Substitutions in a minibinder against a bacterial CBS domain-containing protein

The surface this binder covers is part helix and part loop. A target helix presents glutamate, arginine and lysine side chains around a leucine, while the neighboring loops offer histidine and tyrosine rings and exposed backbone. The target is a bacterial CBS domain-containing protein, and the binder is an 84-residue minibinder that meets it with two helices.

Target sequence: MESLKVQEYMNHYPVTFTENMSVEEAVLRFLKTKQIGGPVIDENYKLLGFISEGDVLAIMLESLYFNEHVAMIKDIMRKDVLSVKPYASIIELGQSMRENKPKVYPVIDDDDNLLGTISRNEVLQACYQHGRARLSIEKEHAAV

Starting binder sequence: SRAEFERRIADLLAEFQKENKKLNKKVAKNFALLDSTGSGKKKAEYRKEISKLLDQIEALHEKYMAKEQKEKEKQAAEEAAEAQ

Backbone model:
Amino acid sequence: MESLKVQEYMNHYPVTFTENMSVEEAVLRFLKTKQIGGPVIDENYKLLGFISEGDVLAIMLESLYFNEHVAMIKDIMRKDVLSVKPYASIIELGQSMRENKPKVYPVIDDDDNLLGTISRNEVLQACYQHGRARLSIEKEHAAV
Amino acid sequence: SRAEFERRIADLLAEFQKENKKLNKKVAKNFALLDSTGSGKKKAEYRKEISKLLDQIEALHEKYMAKEQKEKEKQAAEEAAEAQ
């Protein structure tokens, strides 16, 4: 079974965040883009962290209960980020995503430059498309 | 060729990142202005501009996803023709 590469299926153009972005701005970005999470980067597109809708929602709920909670992305972002390489196997990534793992991974090169993101949906799509291609080839050979 | 395809994809990413950075700087500027003004009328104007800029950022994402898809389709067609 030939290995599919993350770089072939990743989203090169994810919504990104910055350390000094307010939680309010992050909320607006999540609402506008419908992405469930995104990388936090510096001005050189180096990966600094990751923030999810769930992280932002938790802060919003605390703000509603405790009145006045001012936070920046750097205060709530995940700094110990699980990431993947562009040359990584989609199949191996899919196998690792089975349980309580992130639904979206930043894709970084060897210098920590952000190249994109890969989601569980994109992994599923890649596996599905690969399976259909193999079945089509096998049907053609069997029909001969 | 595959090498040319990969170069074009890298160029698209670099173009996107540059334009995305410009728009995000404008968003940050408008949030700073929003935070610094006491005028409710000016706050409303800044929020309107922020919403417009965020729409432009979303359109930028869609634009580059479409450009990349065209490059992938072009490359797939070339590879299929070479395999025949």

Binder helix 1 runs past target H12, Y13 and Y45 toward E24 and E25. Helix 2 returns across target L28, R29 and K32 to Y13. All structures here, and all verdicts on whether a substitution strengthens, weakens or maintains binding, come from computation rather than measurement. Each round modifies the best design so far, called the parent.

1. V27→K replaces a helix 1 valine that rests against target E25. The variant is predicted to bind far more weakly and is dropped. The calculation cannot place it reliably on the target, so no contacts explain the result. A lysine might seem to suit the nearby glutamate, but its long chain may not fit here.

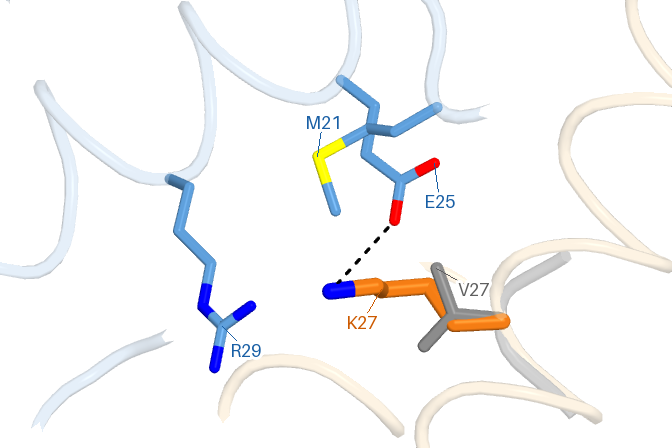
Binder V27→K near target M21, E25 and R29, with the old side chain in gray, the new one in orange and target residues in blue. Dashes in these pictures mark polar contacts in a single prediction; only those that persist from model to model count as bonds in the text.

2. I57→A and E68→K come together on helix 2. Binder I57 only grazes target R29, while E68 lies against target H12 and Y13 and hydrogen-bonds to them. The calculation strongly disfavors the pair, and no trustworthy bound arrangement emerges. Reversing the charge at 68 could break those bonds, and shrinking 57 could loosen the binder, but the effects cannot be separated.

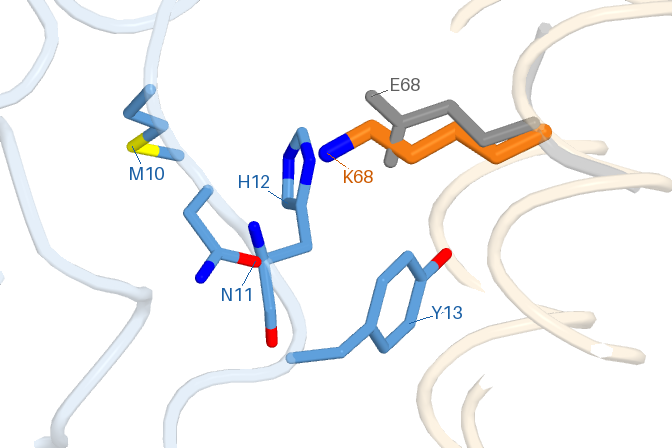
Binder E68→K beside target M10, N11, H12 and Y13, with the variant overlaid on the parent's pose.

3. Q17→R changes a helix 1 glutamine that contacts target Y45 and hydrogen-bonds to the backbone of target L114. This design is predicted to bind more tightly and becomes the parent. Arginine keeps the same partners, while binder N20 loses its bond to target Y45 and binder V27 leaves target E25. The contacts do not explain the gain, though arginine's flat, charged tip generally suits aromatic rings and backbone carbonyls.

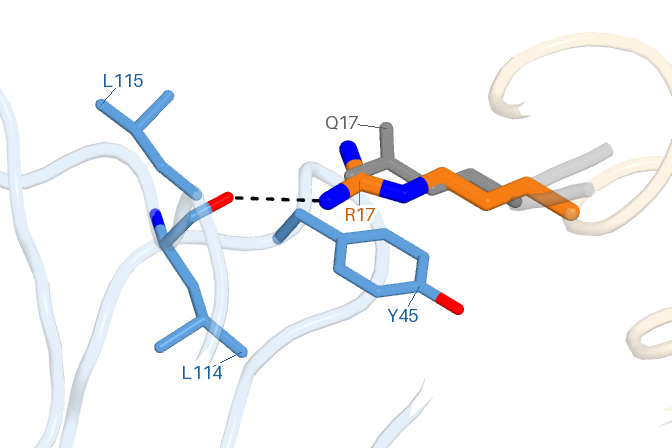
Binder Q17→R with target Y45, L114 and L115.

4. H61→M swaps out a helix 2 histidine that touches target Y13 and V15 and hydrogen-bonds to the target backbone at Y13 and P14. The substitution is strongly favored by the calculation and is carried forward. Methionine gives up the hydrogen bonds and settles against target Y13 and T33. A flexible, nonpolar chain probably fills this space between loop and helix better than a rigid, polar ring.

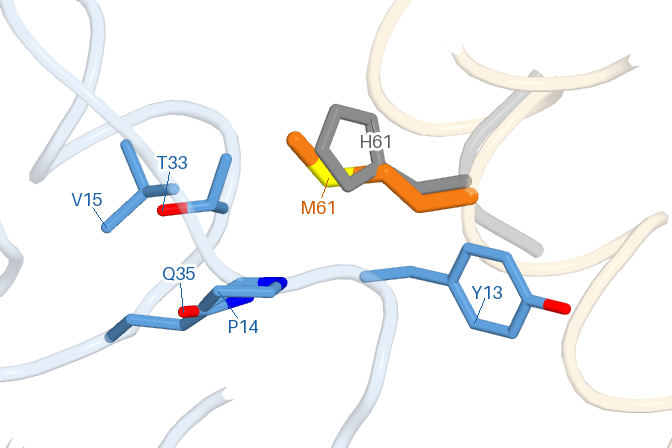
Binder H61→M among target Y13, P14, V15, T33 and Q35.

5. K72→A trims a helix 2 lysine that hydrogen-bonds to the backbone of target E8. Predicted binding is about the same, so the parent stays. Alanine makes no lasting contact, which suggests that the bond is worth little, as is common at an interface edge where water competes.

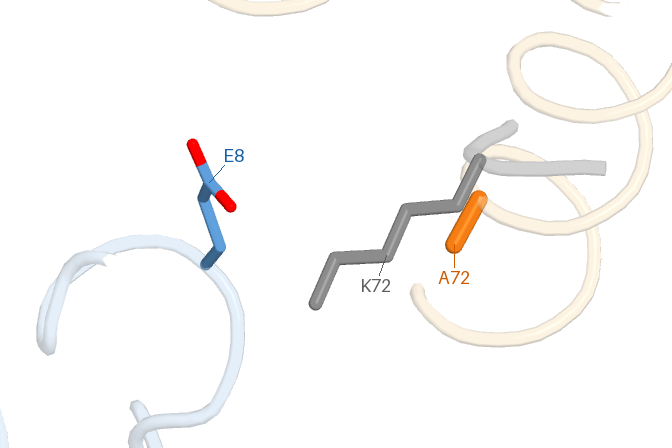
Binder K72→A beside target E8.

6. F31→Y and M61→I alter both helices. Binder F31 lies on target E24 and E25, and M61 on target Y13 and T33. Together they are predicted to weaken binding. The binder shifts, with Y31 moving to target N20 and M21, I61 moving to target V15, and binder R17 leaving target Y45 and L114. Either the added hydroxyl or the branched isoleucine could be responsible.

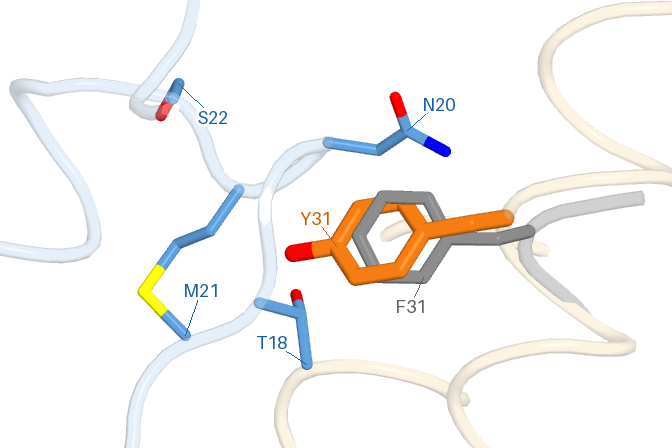
Binder F31→Y near target T18, N20, M21 and S22, with the parent overlaid on the new pose.

7. L54→D puts an acid in place of a helix 2 leucine nestled among target L28, R29 and K32. The calculation disfavors it. Aspartate forms a salt bridge with target R29 but loses the leucine's packing. Arginine and lysine have long hydrocarbon stems, and covering them seems to matter more here than pairing with their charges.

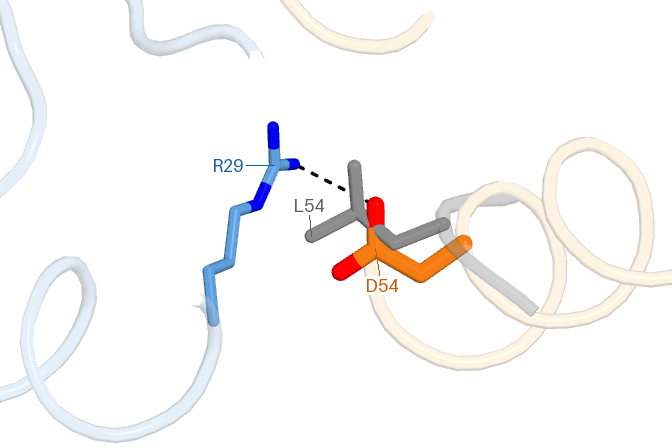
Binder L54→D and target R29, with the parent superimposed on the new pose.

8. L54→E and M65→L replace that same leucine and a helix 2 methionine that touches target Y13. The variant is predicted to bind more weakly. E54 pairs with target R29, L65 still meets target Y13, and the binder moves, taking its R17 from target Y45 and L114 to L115. Lost packing at 54 is the likelier cause, given round 7, although L65 is not tested alone.

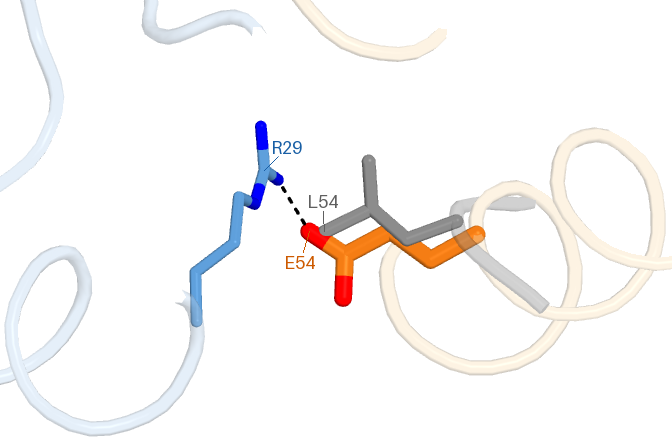
Binder L54→E and target R29, with the parent overlaid on the new pose.

9. S51→E changes a helix 2 serine that hydrogen-bonds to target K32. Binding is predicted to be far weaker. Glutamate makes a salt bridge with K32, but that lysine no longer rests against binder L54. The long acid may draw it away from more valuable packing.

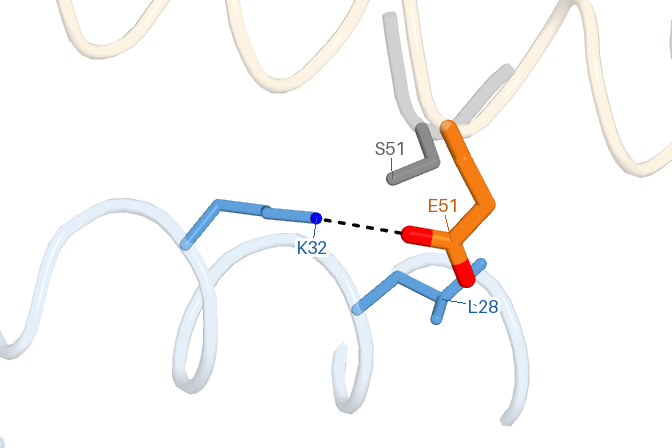
Binder S51→E with target L28 and K32.

10. L54→H brings a polar ring to the leucine's place against target L28, R29 and K32. It is heavily disfavored by the calculation. Histidine touches and hydrogen-bonds to R29 alone, and the binder shifts, again moving its R17 to target L115. Like the acids, histidine appears to be a poor match for this nonpolar patch.

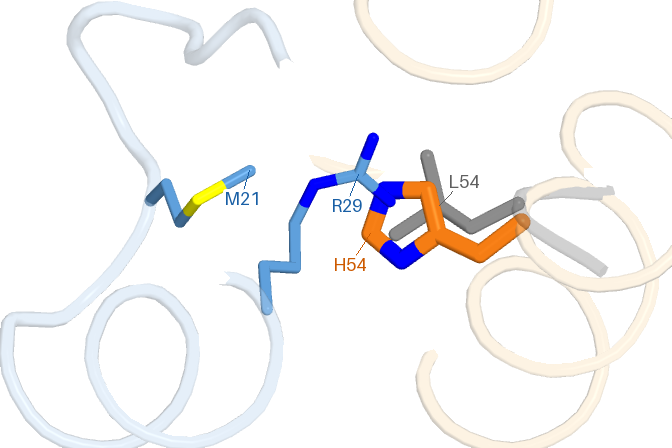
Binder L54→H near target M21 and R29, with the parent superimposed on the new pose.

11. L13→Y enlarges a helix 1 leucine that, in the current parent, sits against target H12 and Y13. The design is predicted to bind more weakly. The new tyrosine touches the same residues, so the contacts offer no clear explanation. Its ring may simply be too bulky beside the target's own rings.

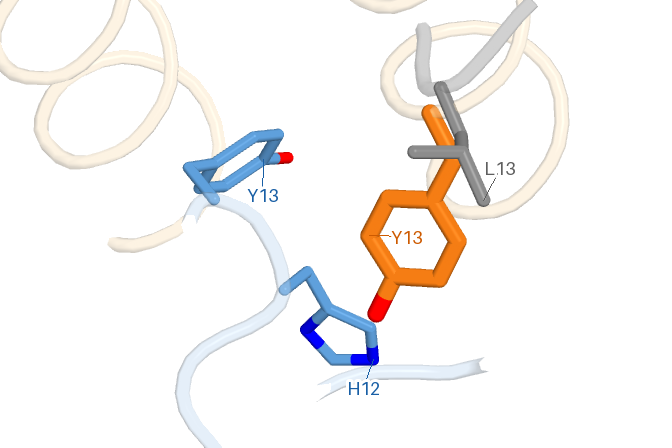
Binder L13→Y with target H12 and Y13.

12. S51→D returns to the serine that hydrogen-bonds to target K32. The calculation finds little difference, and the parent keeps its serine. Aspartate forms a salt bridge with K32 while leaving that lysine packed against binder L54. The contrast with round 9 suggests that glutamate's length, more than its charge, is the trouble.

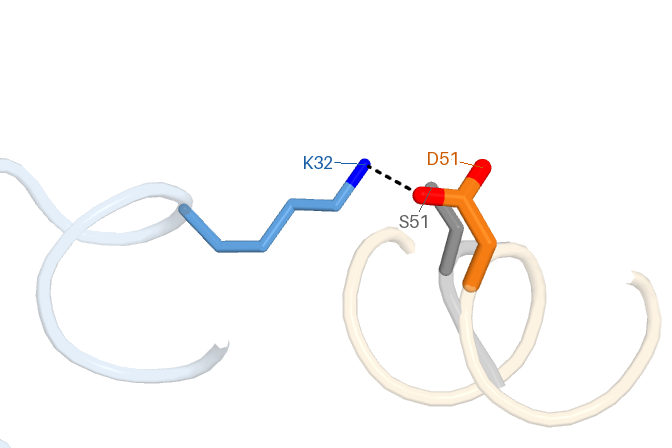
Binder S51→D beside target K32.

13. L13→A shortens the leucine that contacts target H12 and Y13. Predicted binding is essentially unchanged, and the substitution is not kept. Alanine reaches only H12, while binder M61 gains contact with target V15 and binder E68 stops packing against target H12. Position 13 seems to tolerate losing bulk better than gaining it.

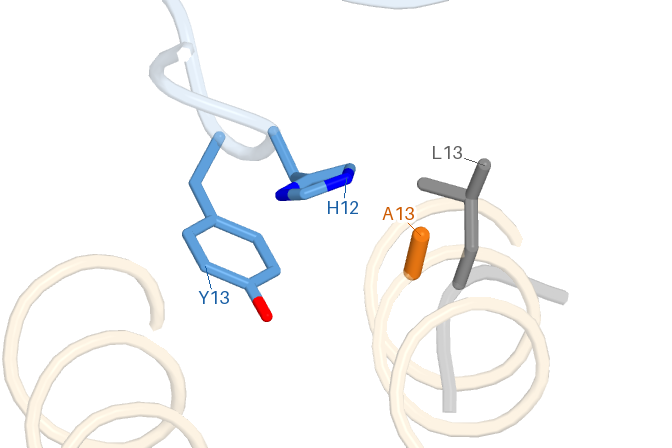
Binder L13→A with target H12 and Y13.

14. L54→V and D55→P change neighbors on helix 2. The leucine covers target L28, R29 and K32, and the aspartate lies against K32 and forms a salt bridge with it. This variant is predicted to bind much more weakly. Valine misses target L28, proline touches K32 without a charge to pair, and binder S51 loses its bond to that lysine. Proline also tends to distort helices, though its share of the loss is not isolated.

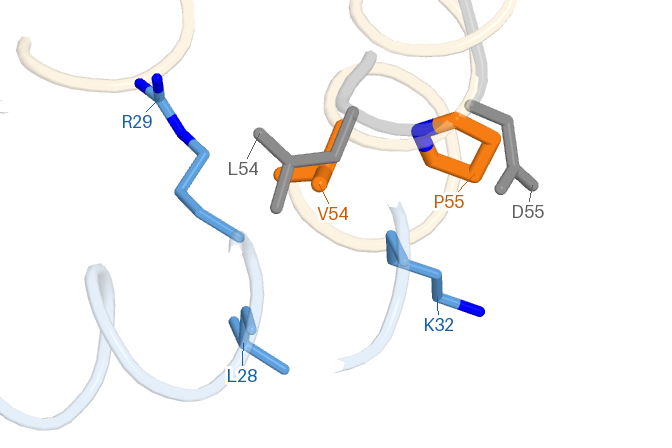
Binder L54→V and D55→P with target L28, R29 and K32.

15. Y64→D replaces a helix 2 tyrosine that leans on target Y13. The calculation disfavors it by a wide margin. Aspartate still touches Y13 and adds a hydrogen bond through its own backbone, but binder E68 loses its bond to Y13 and binder L54 comes off target R29. The broad aromatic ring probably supports the target tyrosine in a way a small acid cannot.

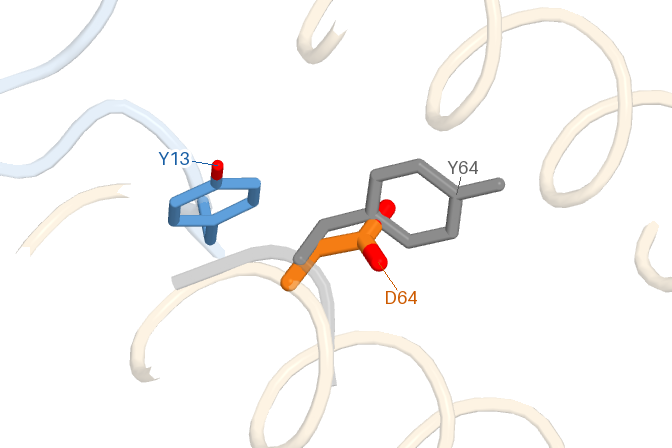
Binder Y64→D beside target Y13.

16. N24→D on helix 1 accompanies K72→Y on helix 2. The asparagine hydrogen-bonds to target R29, and the lysine to the backbone of target E8. The pair is predicted to bind about as well as the parent, which stays. D24 forms a salt bridge with R29, Y72 merely brushes target Q7, E8 and H12, and binder E68 loses its bond to target Y13. The substitutions may each be neutral, or they may cancel.

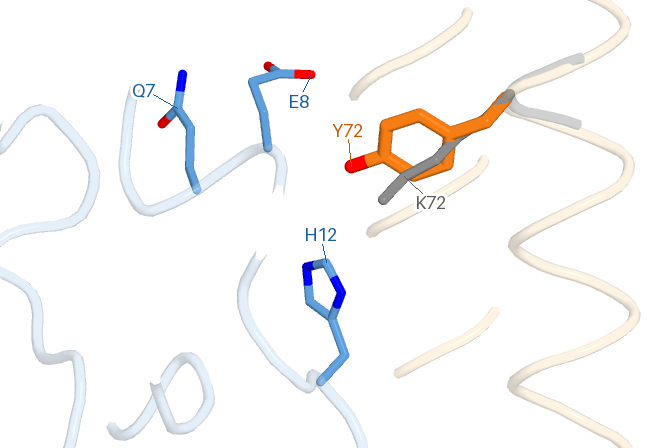
Binder K72→Y near target Q7, E8 and H12.

17. L12→F and E58→D alter residues in light contact with the target, the helix 1 leucine at Y13 and the helix 2 glutamate at K32 and T33. Far weaker binding is predicted. F12 finds no stable partner, while D58 forms a salt bridge with target R29. The binder shifts, its N24 losing R29 and its R17 losing target Y45 and L114. Competition for R29 could be to blame, but so could the larger residue at 12.

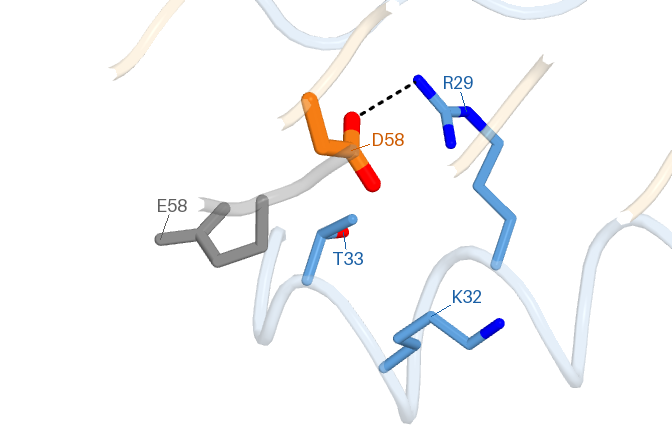
Binder E58→D near target R29, K32 and T33, with the parent overlaid on the new pose.

18. L13→V and D35→Y both fall on helix 1. The leucine touches target H12 and Y13, while the aspartate has no consistent contact. The calculation favors this pair, and both substitutions are kept. Valine retains the leucine's partners, and Y35 rests on target S22 and hydrogen-bonds to target S22 and E24. Extending the interface with tyrosine is a plausible source of the gain, although neither substitution is tested alone.

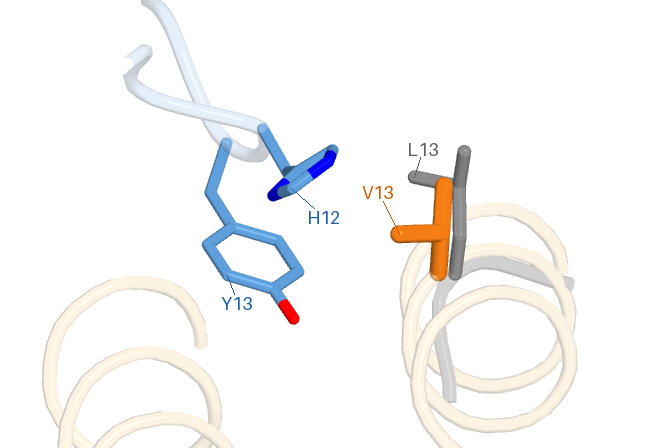
Binder L13→V with target H12 and Y13.

The best design of the series carries L13→V, Q17→R, D35→Y and H61→M, and it is predicted to bind far more tightly than the starting binder.

Its sequence: SRAEFERRIADLVAEFRKENKKLNKKVAKNFALLYSTGSGKKKAEYRKEISKLLDQIEALMEKYMAKEQKEKEKQAAEEAAEAQ

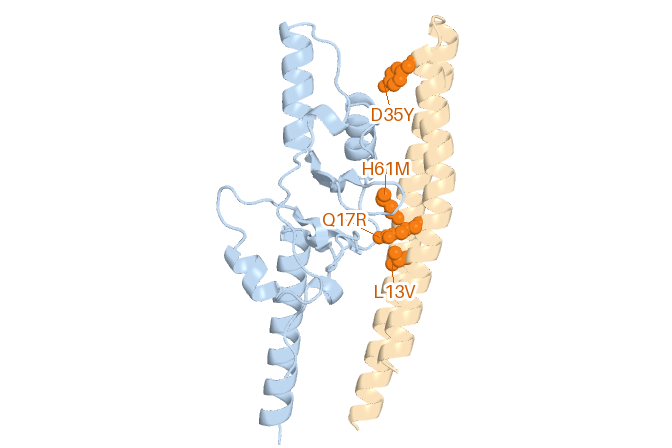
The whole final complex, with the target in pale blue, the binder in pale orange and side chains that differ from the start as orange spheres.

So what does this target want from a binder? The predictions favor close packing in two places. Around target Y13, they favor a flexible, nonpolar methionine at binder position 61 and an aromatic ring at 64. Binder F16, M65 and the hydrogen-bonding E68 complete that cluster, though none is varied alone. On target L28, R29 and K32, they favor leucine at binder position 54, flanked by a short serine or aspartate at 51, with D55 retained to pair with the lysine.

Along binder helix 1, the calculation prefers arginine at 17 against target Y45 and L114, valine over lysine at 27, and a small or medium nonpolar residue at 13. The best design also keeps F31 over target E24 and E25 and reaches target S22 with Y35. Binder position 72, at the far edge on helix 2, appears to matter little.

The predictions argue against acids or histidine at binder position 54, glutamate at 51, tyrosine at 13 and aspartate at 64, and less directly against proline at 55 and lysine at 68. Above all, they do not reward trading packing for charge pairs: no variant whose substitution adds a salt bridge to target R29 or K32 is predicted to bind more tightly than its parent.